# Shaping a nanobody against a DUF469 protein

The starting design is a nanobody (VHH) seated against a mostly helical patch of a DUF469 domain-containing protein from Cytophagales. All structures and binding effects here are computed rather than measured.

Target sequence: MKDDKEILFRIEFTRKLTEAEQDVAIDSFIDLLETNGLLWGGGGGLTYIMGGLSHKNDDFFNETKVKNLLLRWVNQTPLAASIDFNIDFSD

Starting nanobody: QVQLQESGGGLVQPGGSLRLSCAASGSTSSIDEIGWYRQAPGKQRELVAAIDTGGSTDYADSVKGRFTISRDNAKNTVYLQMNSLKPEDTAVYYCTAQSVSQSRAYWGQGTQVTVSS

Structure prediction before any mutation:
């Protein structure tokens, strides 16, 4: 399959969230993705979210613009502490 | 090592205009986007407008058609022209510079905009 256009990311929360706080944060994150046509493959827990983002239409995918959108989300989300784009899922 | 100097805030009546300026200095070559966030008392920070190195702009829905972000690349300065101001625009406005390679944002000190009759 194909498409090589994907952003890998890991976002850390400021602390371990309650499930209610996680639900709010995840809903906000998904809203950002839907508004921008992004697809998420990944998961998270009460201290982080991570995964890969791709776009429904590959011709409109721009890595820098997507990373800037994630930085904006972290900057606007009080429970989010940091984001890392240089992650290695192999352990 | 990026410094942001804001100017242009103030008190203005509803329907009035202000122009904010943000001058960037220091190690600016890694900056991908400069923009404006605002925060009103008791509210979360929100993006107002942003402009990237290619000149592409983005605006919050609440300011579209009233605010215009622009960039003077020769001066490393970004402007926010704010027209048709409403009391709801009252907030501290922060200039920000984002660097994808550094996975961070740099922030100015903020400038107060107050829209009140």
């Amino acid at each position: 399959m194909k498409d090589d256009k994907e952003i890998l990311f890991r976002i850390e929360f400021t602390r371990k969230l309650t499930e209610a706080e996680q639900d709010v944060a995840i809903d906000s994150f998904i809203d950002l993705l839907e508004t921008n046509g992004l697809l998420w493959g990944g998961g998270g827990g009460l201290t982080y979210i991570m995964g890969g983002l791709s776009h429904k239409n590959d011709d409109f995918f721009n890595e820098t613009k997507v990373k800037n959108l994630l930085l904006r989300w972290v900057n606007q989300t009080p429970l989010a502490a940091s984001i890392d784009f240089n992650i290695d899922f192999s352990d | 090592q990026v410094q942001l100097q804001e100017s242009g805030g103030g008190l203005v009546q509803p329907g009035g205009s202000l122009r904010l300026s943000c001058a960037a200095s220091g190690s600016t070559s890694s900056i991908d986007e400069i923009g404006w966030y605002r925060q009103a008392p008791g509210k979360q920070r929100e993006l107002v407008a942003a402009i990237d190195t290619g000149g592409s702009t983005d605006y919050a829905d609440s300011v579209k058609g009233r605010f215009t972000i622009s960039r003077d690349n020769a001066k490393n300065t970004v402007y926010l022209q704010m027209n048709s101001l409403k009391p709801e625009d009252t907030a501290v406005y922060y200039c920000t510079a984002q660097s994808v390679s550094q996975s961070r944002a740099y922030w100015g000190q903020g400038t107060q905009v107050t829209v009140s009759s």

Numbering is sequential along each chain and follows no antibody scheme. All three binding loops reach the target. In CDR1, Asp32 rests on target Thr64, while Glu33 lies against target Asn68 and forms a salt bridge with target Arg72. In CDR2, Asp58 pairs with that same arginine, and Ser56 hydrogen-bonds to target Lys65. In CDR3, Gln98 hydrogen-bonds to target Asn68 and Asn75, and Val100 leans on target Lys67. Framework residues Tyr37, Gln44, Leu47 and Trp107 cover the target from Arg72 to Pro78.

Each variant is made from the template, the best design so far.

## Glu33Val, Ser56Leu and Val100Ile

As a result of valine in place of Glu33, leucine in place of Ser56 and isoleucine in place of Val100, predicted affinity decreases sharply. The variant cannot be placed reliably on the target. Its nonpolar side chains could form neither the salt bridge to target Arg72 nor the hydrogen bond to target Lys65, a plausible cost, though no mutation is isolated.

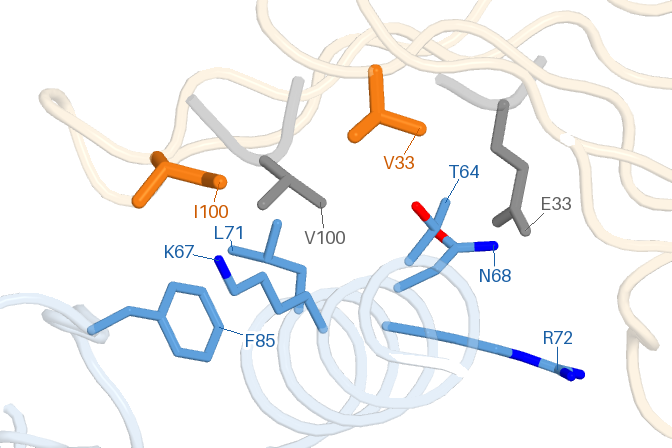
Isoleucine in place of Val100 and valine in place of Glu33, with old side chains gray, new ones orange and target residues, including Lys67, Asn68 and Arg72, blue. In every panel, a dashed line is a polar contact in that particular model; the text goes by what most predictions agree on, which may be fewer bonds.

## Ala105Pro

With proline in place of Ala105, the binder is expected to bind less tightly. This CDR3 alanine only grazes target Asn75, and the variant's position is uncertain. Proline restricts the backbone and removes its amide hydrogen, so it may disturb the loop.

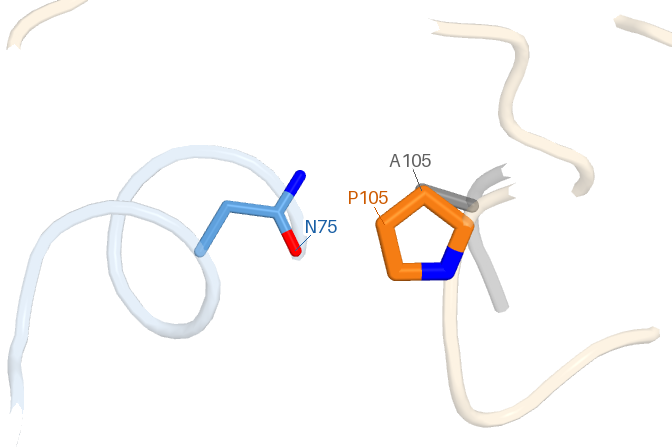
Proline in place of Ala105, beside target Asn75.

## Asp32Phe, Ser103Trp and Arg104Asn

The variant with phenylalanine in place of Asp32, tryptophan in place of Ser103 and asparagine in place of Arg104 has a far looser predicted grip. No dependable complex emerges. In the template, CDR3's Ser103 brushes target Leu71 and Ile83 through Phe85. Tryptophan may be too bulky there, but the other mutations could also be responsible.

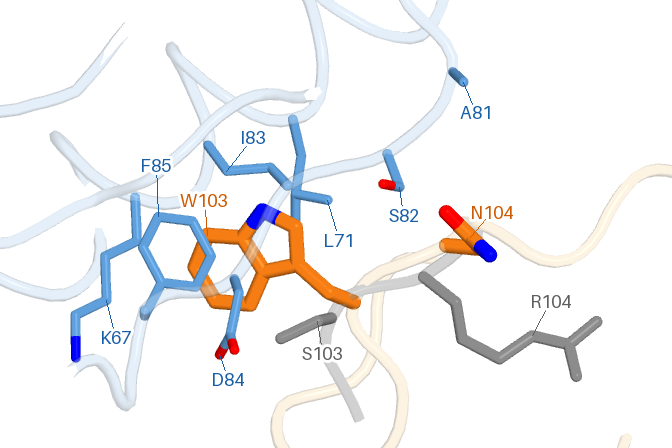
Tryptophan in place of Ser103 and asparagine in place of Arg104, laid onto the template's pose near target Leu71, Ile83 and Phe85.

## Asp32Tyr

The binder receives tyrosine in place of Asp32, and the predicted outcome is a large improvement. Tyrosine keeps the contact with target Thr64 and also reaches target Asn68. Nearby, binder Glu33 gains a hydrogen bond to that asparagine, and binder Val100 settles against both target residues. A larger, uncharged side chain seems to seat CDR1 and CDR3 better on the helix. This variant becomes the template.

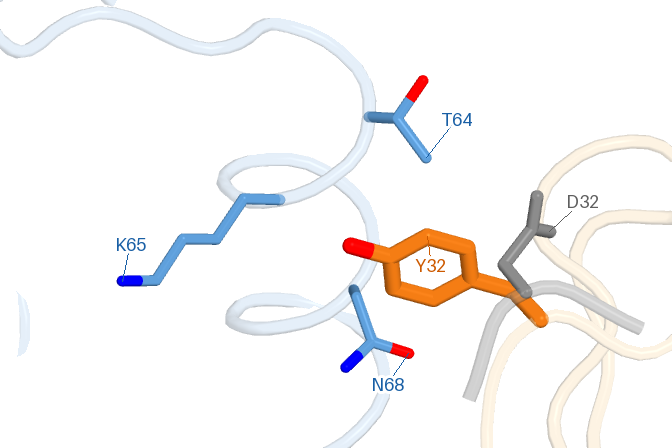
Tyrosine in place of Asp32, with target Thr64, Lys65 and Asn68.

## Thr28Ile and Gln98Asn

As a result of isoleucine in place of Thr28 and asparagine in place of Gln98, computed affinity increases. Position 28, in CDR1, has no lasting target contact before or after. Asn98 gives up a hydrogen bond to the backbone of target Asn68, but still bonds to the side chains of target Asn68 and Asn75 and touches target Leu71. The shorter amide may fit more comfortably, though the contacts do not explain the gain. Both mutations are carried forward.

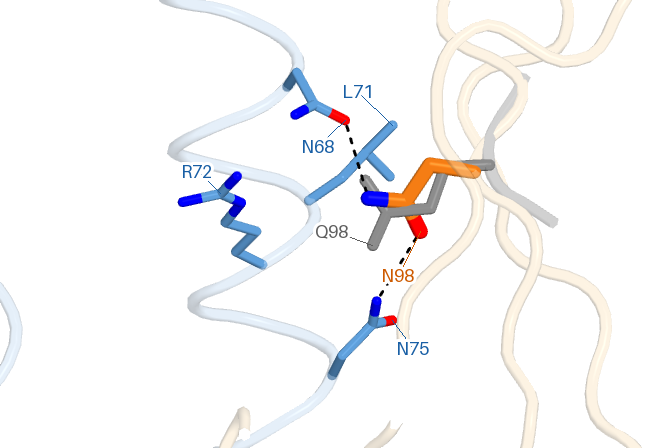
Asparagine in place of Gln98, among target Asn68, Leu71 and Asn75.

## Glu33Ser

With serine in place of Glu33, the binder is expected to bind far less tightly. It no longer finds a well-defined position. Serine is short and neutral, so it cannot replace the salt bridge to target Arg72 and probably falls short of target Asn68. This lone mutation suggests that the glutamate is an anchor.

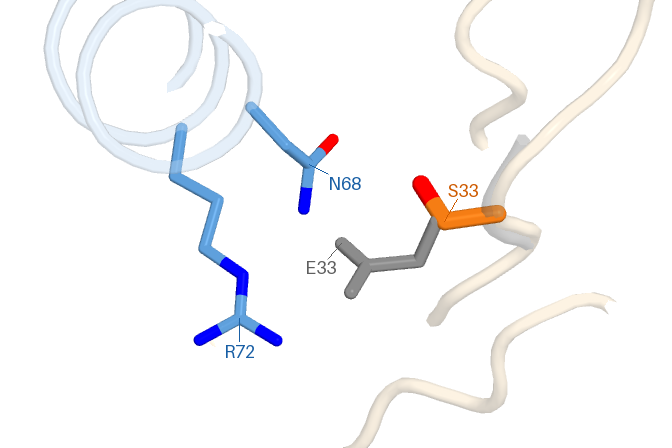
Serine in place of Glu33, laid onto the template's pose beside target Asn68 and Arg72.

## Tyr32Gly

The variant with glycine in place of Tyr32 has a much looser modelled grip. Where tyrosine covers target Thr64 and Asn68, glycine only skims the asparagine, and binder Val100 also loses the threonine. The position appears to need a side chain to lay against the helix.

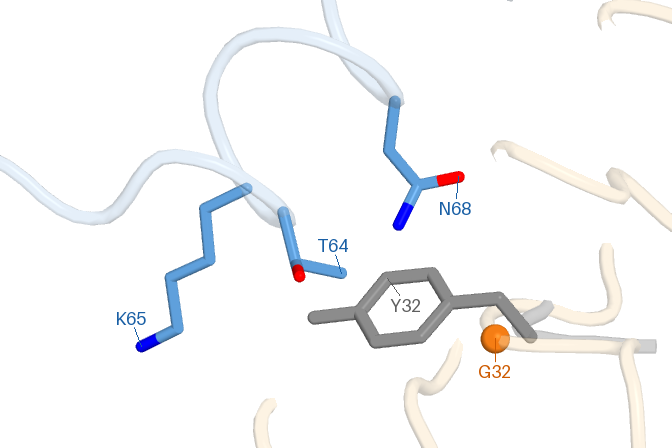
Glycine in place of Tyr32, facing target Thr64, Lys65 and Asn68.

## Thr96Asn, Asn98Tyr and Val100His

CDR3 receives asparagine in place of Thr96, tyrosine in place of Asn98 and histidine in place of Val100, and the predicted outcome is a steep decline. The new contacts are unknown because the placement is unreliable. Rings replace compact residues lying along the target helix from Thr64 to Asn75, so crowding and lost hydrogen bonds are plausible causes.

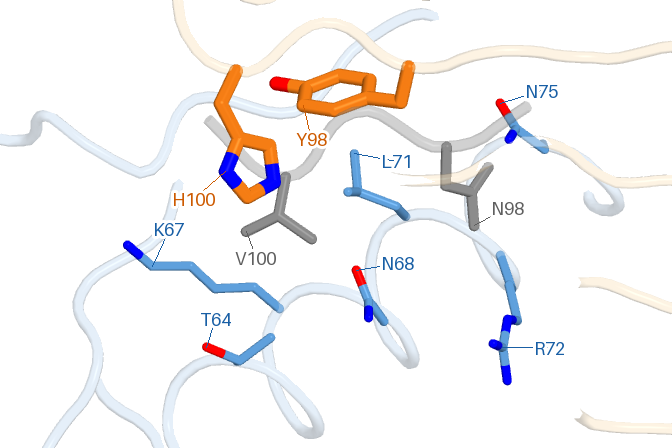
Tyrosine in place of Asn98 and histidine in place of Val100, along target Lys67, Asn68, Leu71 and Asn75.

## Ile34Val, Thr96Val and Ser103Ala

As a result of valine in place of Ile34, valine in place of Thr96 and alanine in place of Ser103, predicted affinity increases. Position 34 still lacks a steady target contact, and position 96 still only grazes target Asn75. Ser103 rests on target Phe85 in the template, and alanine adds target Ile83. A methyl group may suit this nonpolar patch better than a hydroxyl, although the credit cannot be divided. All three mutations enter the template.

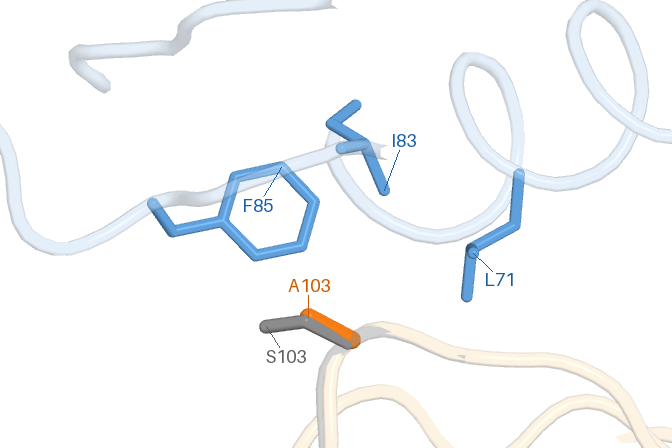
Alanine in place of Ser103, near target Leu71, Ile83 and Phe85.

## Ala103Leu

With leucine in place of Ala103, the binder is expected to bind less tightly. Leucine keeps target Phe85 but loses target Ile83. Being nonpolar is apparently not enough, as the larger side chain seems unable to nestle against both.

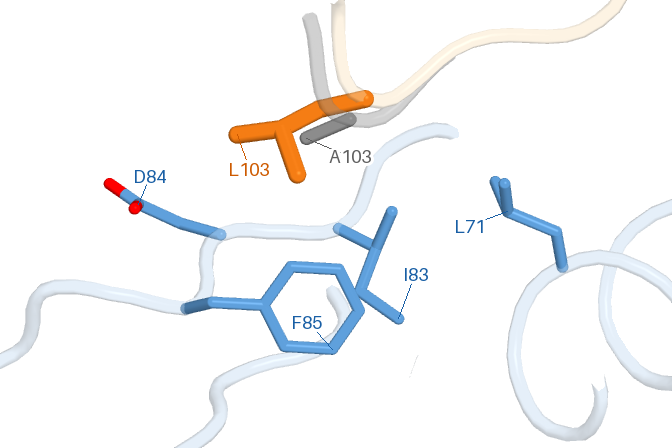
Leucine in place of Ala103, with target Leu71, Ile83 and Phe85.

## Tyr32Val

The variant with valine in place of Tyr32 has about the same predicted grip as before. Valine also covers target Thr64 and Asn68, although binder Val100 slips off the threonine. Uncharged packing surface seems to matter here more than the ring or its hydroxyl. The template keeps tyrosine.

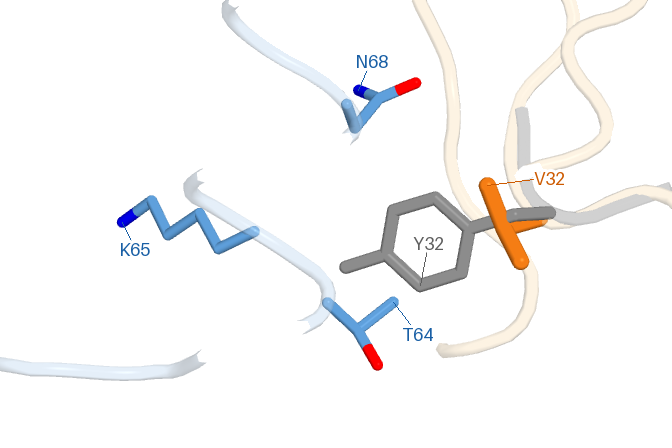
Valine in place of Tyr32, beside target Thr64, Lys65 and Asn68.

## Val96Thr, Ala103Val and Arg104Lys

CDR3 receives threonine in place of Val96, valine in place of Ala103 and lysine in place of Arg104, and the computed outcome is a large decline. Thr96 loses a faint contact with target Asn75, but Val103 still meets target Ile83 and Phe85, and Lys104 brushes target Leu71 as arginine does. Binder Tyr32 even gains target Lys65. These small shifts do not explain the drop.

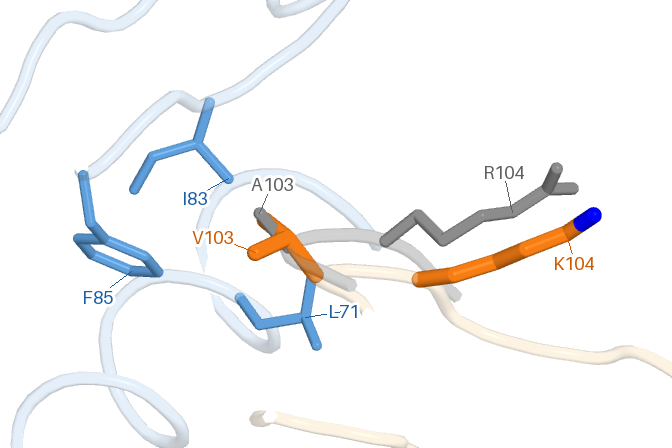
Valine in place of Ala103 and lysine in place of Arg104, near target Leu71, Ile83 and Phe85.

## Val100Thr

With threonine in place of Val100, predicted affinity roughly holds. Both side chains lie against target Thr64, Lys67 and Asn68. They share a branched shape, and these polar surroundings probably tolerate a hydroxyl. Valine stays in the template.

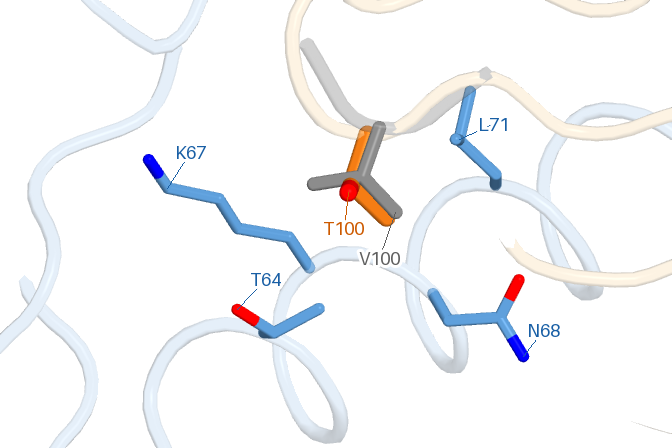
Threonine in place of Val100, with target Thr64, Lys67 and Asn68.

## Asn98Leu and Val100Met

With leucine in place of Asn98 and methionine in place of Val100, the binder is expected to bind much less tightly. Leucine touches target Leu71 and Arg72 but cannot hydrogen-bond to target Asn68 or Asn75, and methionine loses target Thr64.

The disturbance spreads. Binder Tyr37 and Ala103 stop packing against target Asn75 and Ile83, respectively, and binder Leu47 loses its backbone hydrogen bond to target Gln76. A new bond from binder Trp107 to target Asn75 apparently cannot compensate.

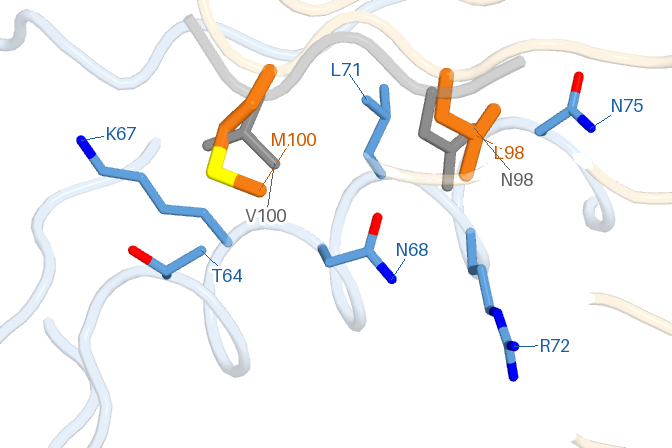
Leucine in place of Asn98 and methionine in place of Val100, along target Thr64, Asn68, Leu71 and Asn75.

## Tyr32Val, Asn98Glu and Val100Leu

The variant with valine in place of Tyr32, glutamate in place of Asn98 and leucine in place of Val100 has a far looser predicted grip. Its arrangement on the target is unresolved. Since Val32 alone is tolerated, suspicion falls on CDR3, where glutamate brings a charge and cannot donate hydrogen bonds as an amide does, and leucine adds bulk.

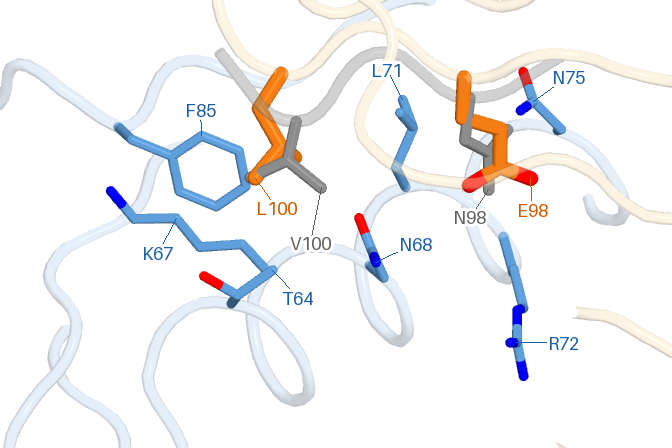
Glutamate in place of Asn98 and leucine in place of Val100, near target Lys67, Asn68, Arg72 and Asn75.

## Asp58Glu

The binder receives glutamate in place of Asp58, and the predicted outcome is essentially no change. Either acid forms the salt bridge with target Arg72, suggesting that charge matters more here than length. The template keeps aspartate.

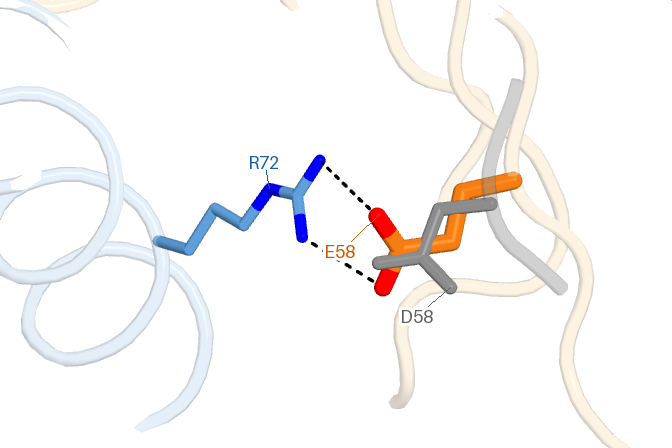
Glutamate in place of Asp58, beside target Arg72.

## Tyr32Asp and Asn98Gln

As a result of aspartate in place of Tyr32 and glutamine in place of Asn98, both starting residues, predicted affinity decreases. Glutamine regains its bond to the backbone of target Asn68, but aspartate only skims target Thr64 and Asn68. Binder Val100 loses both of those residues, and binder Glu33 loses its hydrogen bond to the asparagine. This mirrors the earlier gains with tyrosine and points toward position 32, though glutamine may contribute.

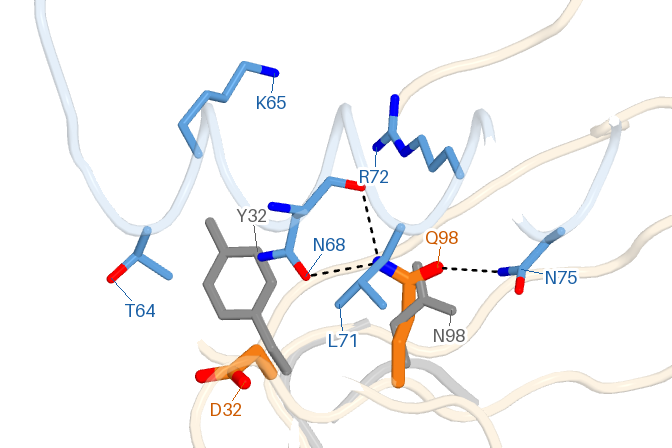
Aspartate in place of Tyr32 and glutamine in place of Asn98, with target Thr64, Asn68, Leu71 and Asn75.

## The best design and what the target wants

The best design carries Ile28, Tyr32, Val34, Val96, Asn98 and Ala103. It is predicted to bind far better than the starting nanobody, and its interface is modelled with confidence.

Final nanobody: QVQLQESGGGLVQPGGSLRLSCAASGSISSIYEVGWYRQAPGKQRELVAAIDTGGSTDYADSVKGRFTISRDNAKNTVYLQMNSLKPEDTAVYYCVANSVSQARAYWGQGTQVTVSS

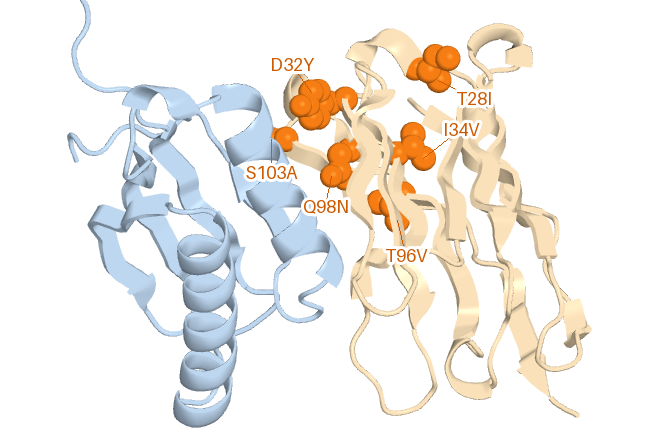
The whole final complex, with the target pale blue, the binder pale orange and side chains that differ from the start as orange spheres.

The predictions favor a binder that follows the target helix from Thr64 to Gln76. Target Arg72 is met by acids: glutamate at binder position 33, and aspartate or glutamate at 58. An amide at binder position 98, asparagine in the best design, links target Asn68 and Asn75.

Around these polar anchors, the favored binder has an uncharged packing residue at 32 (tyrosine or valine), a compact branched one at 100 (valine or threonine), and a small alanine at 103 against target Ile83 and Phe85. Framework residues Tyr37, Arg45, Leu47 and Trp107 complete the interface around target Arg72, Asn75 and Gln76, though no variant tests them.

The predictions disfavor removing the acid at binder position 33, as well as glycine or aspartate at 32, leucine at 103 and proline at 105. Every variant that abandons the amide at 98 while enlarging residue 100 is also predicted to bind far worse, although those two effects are never separated.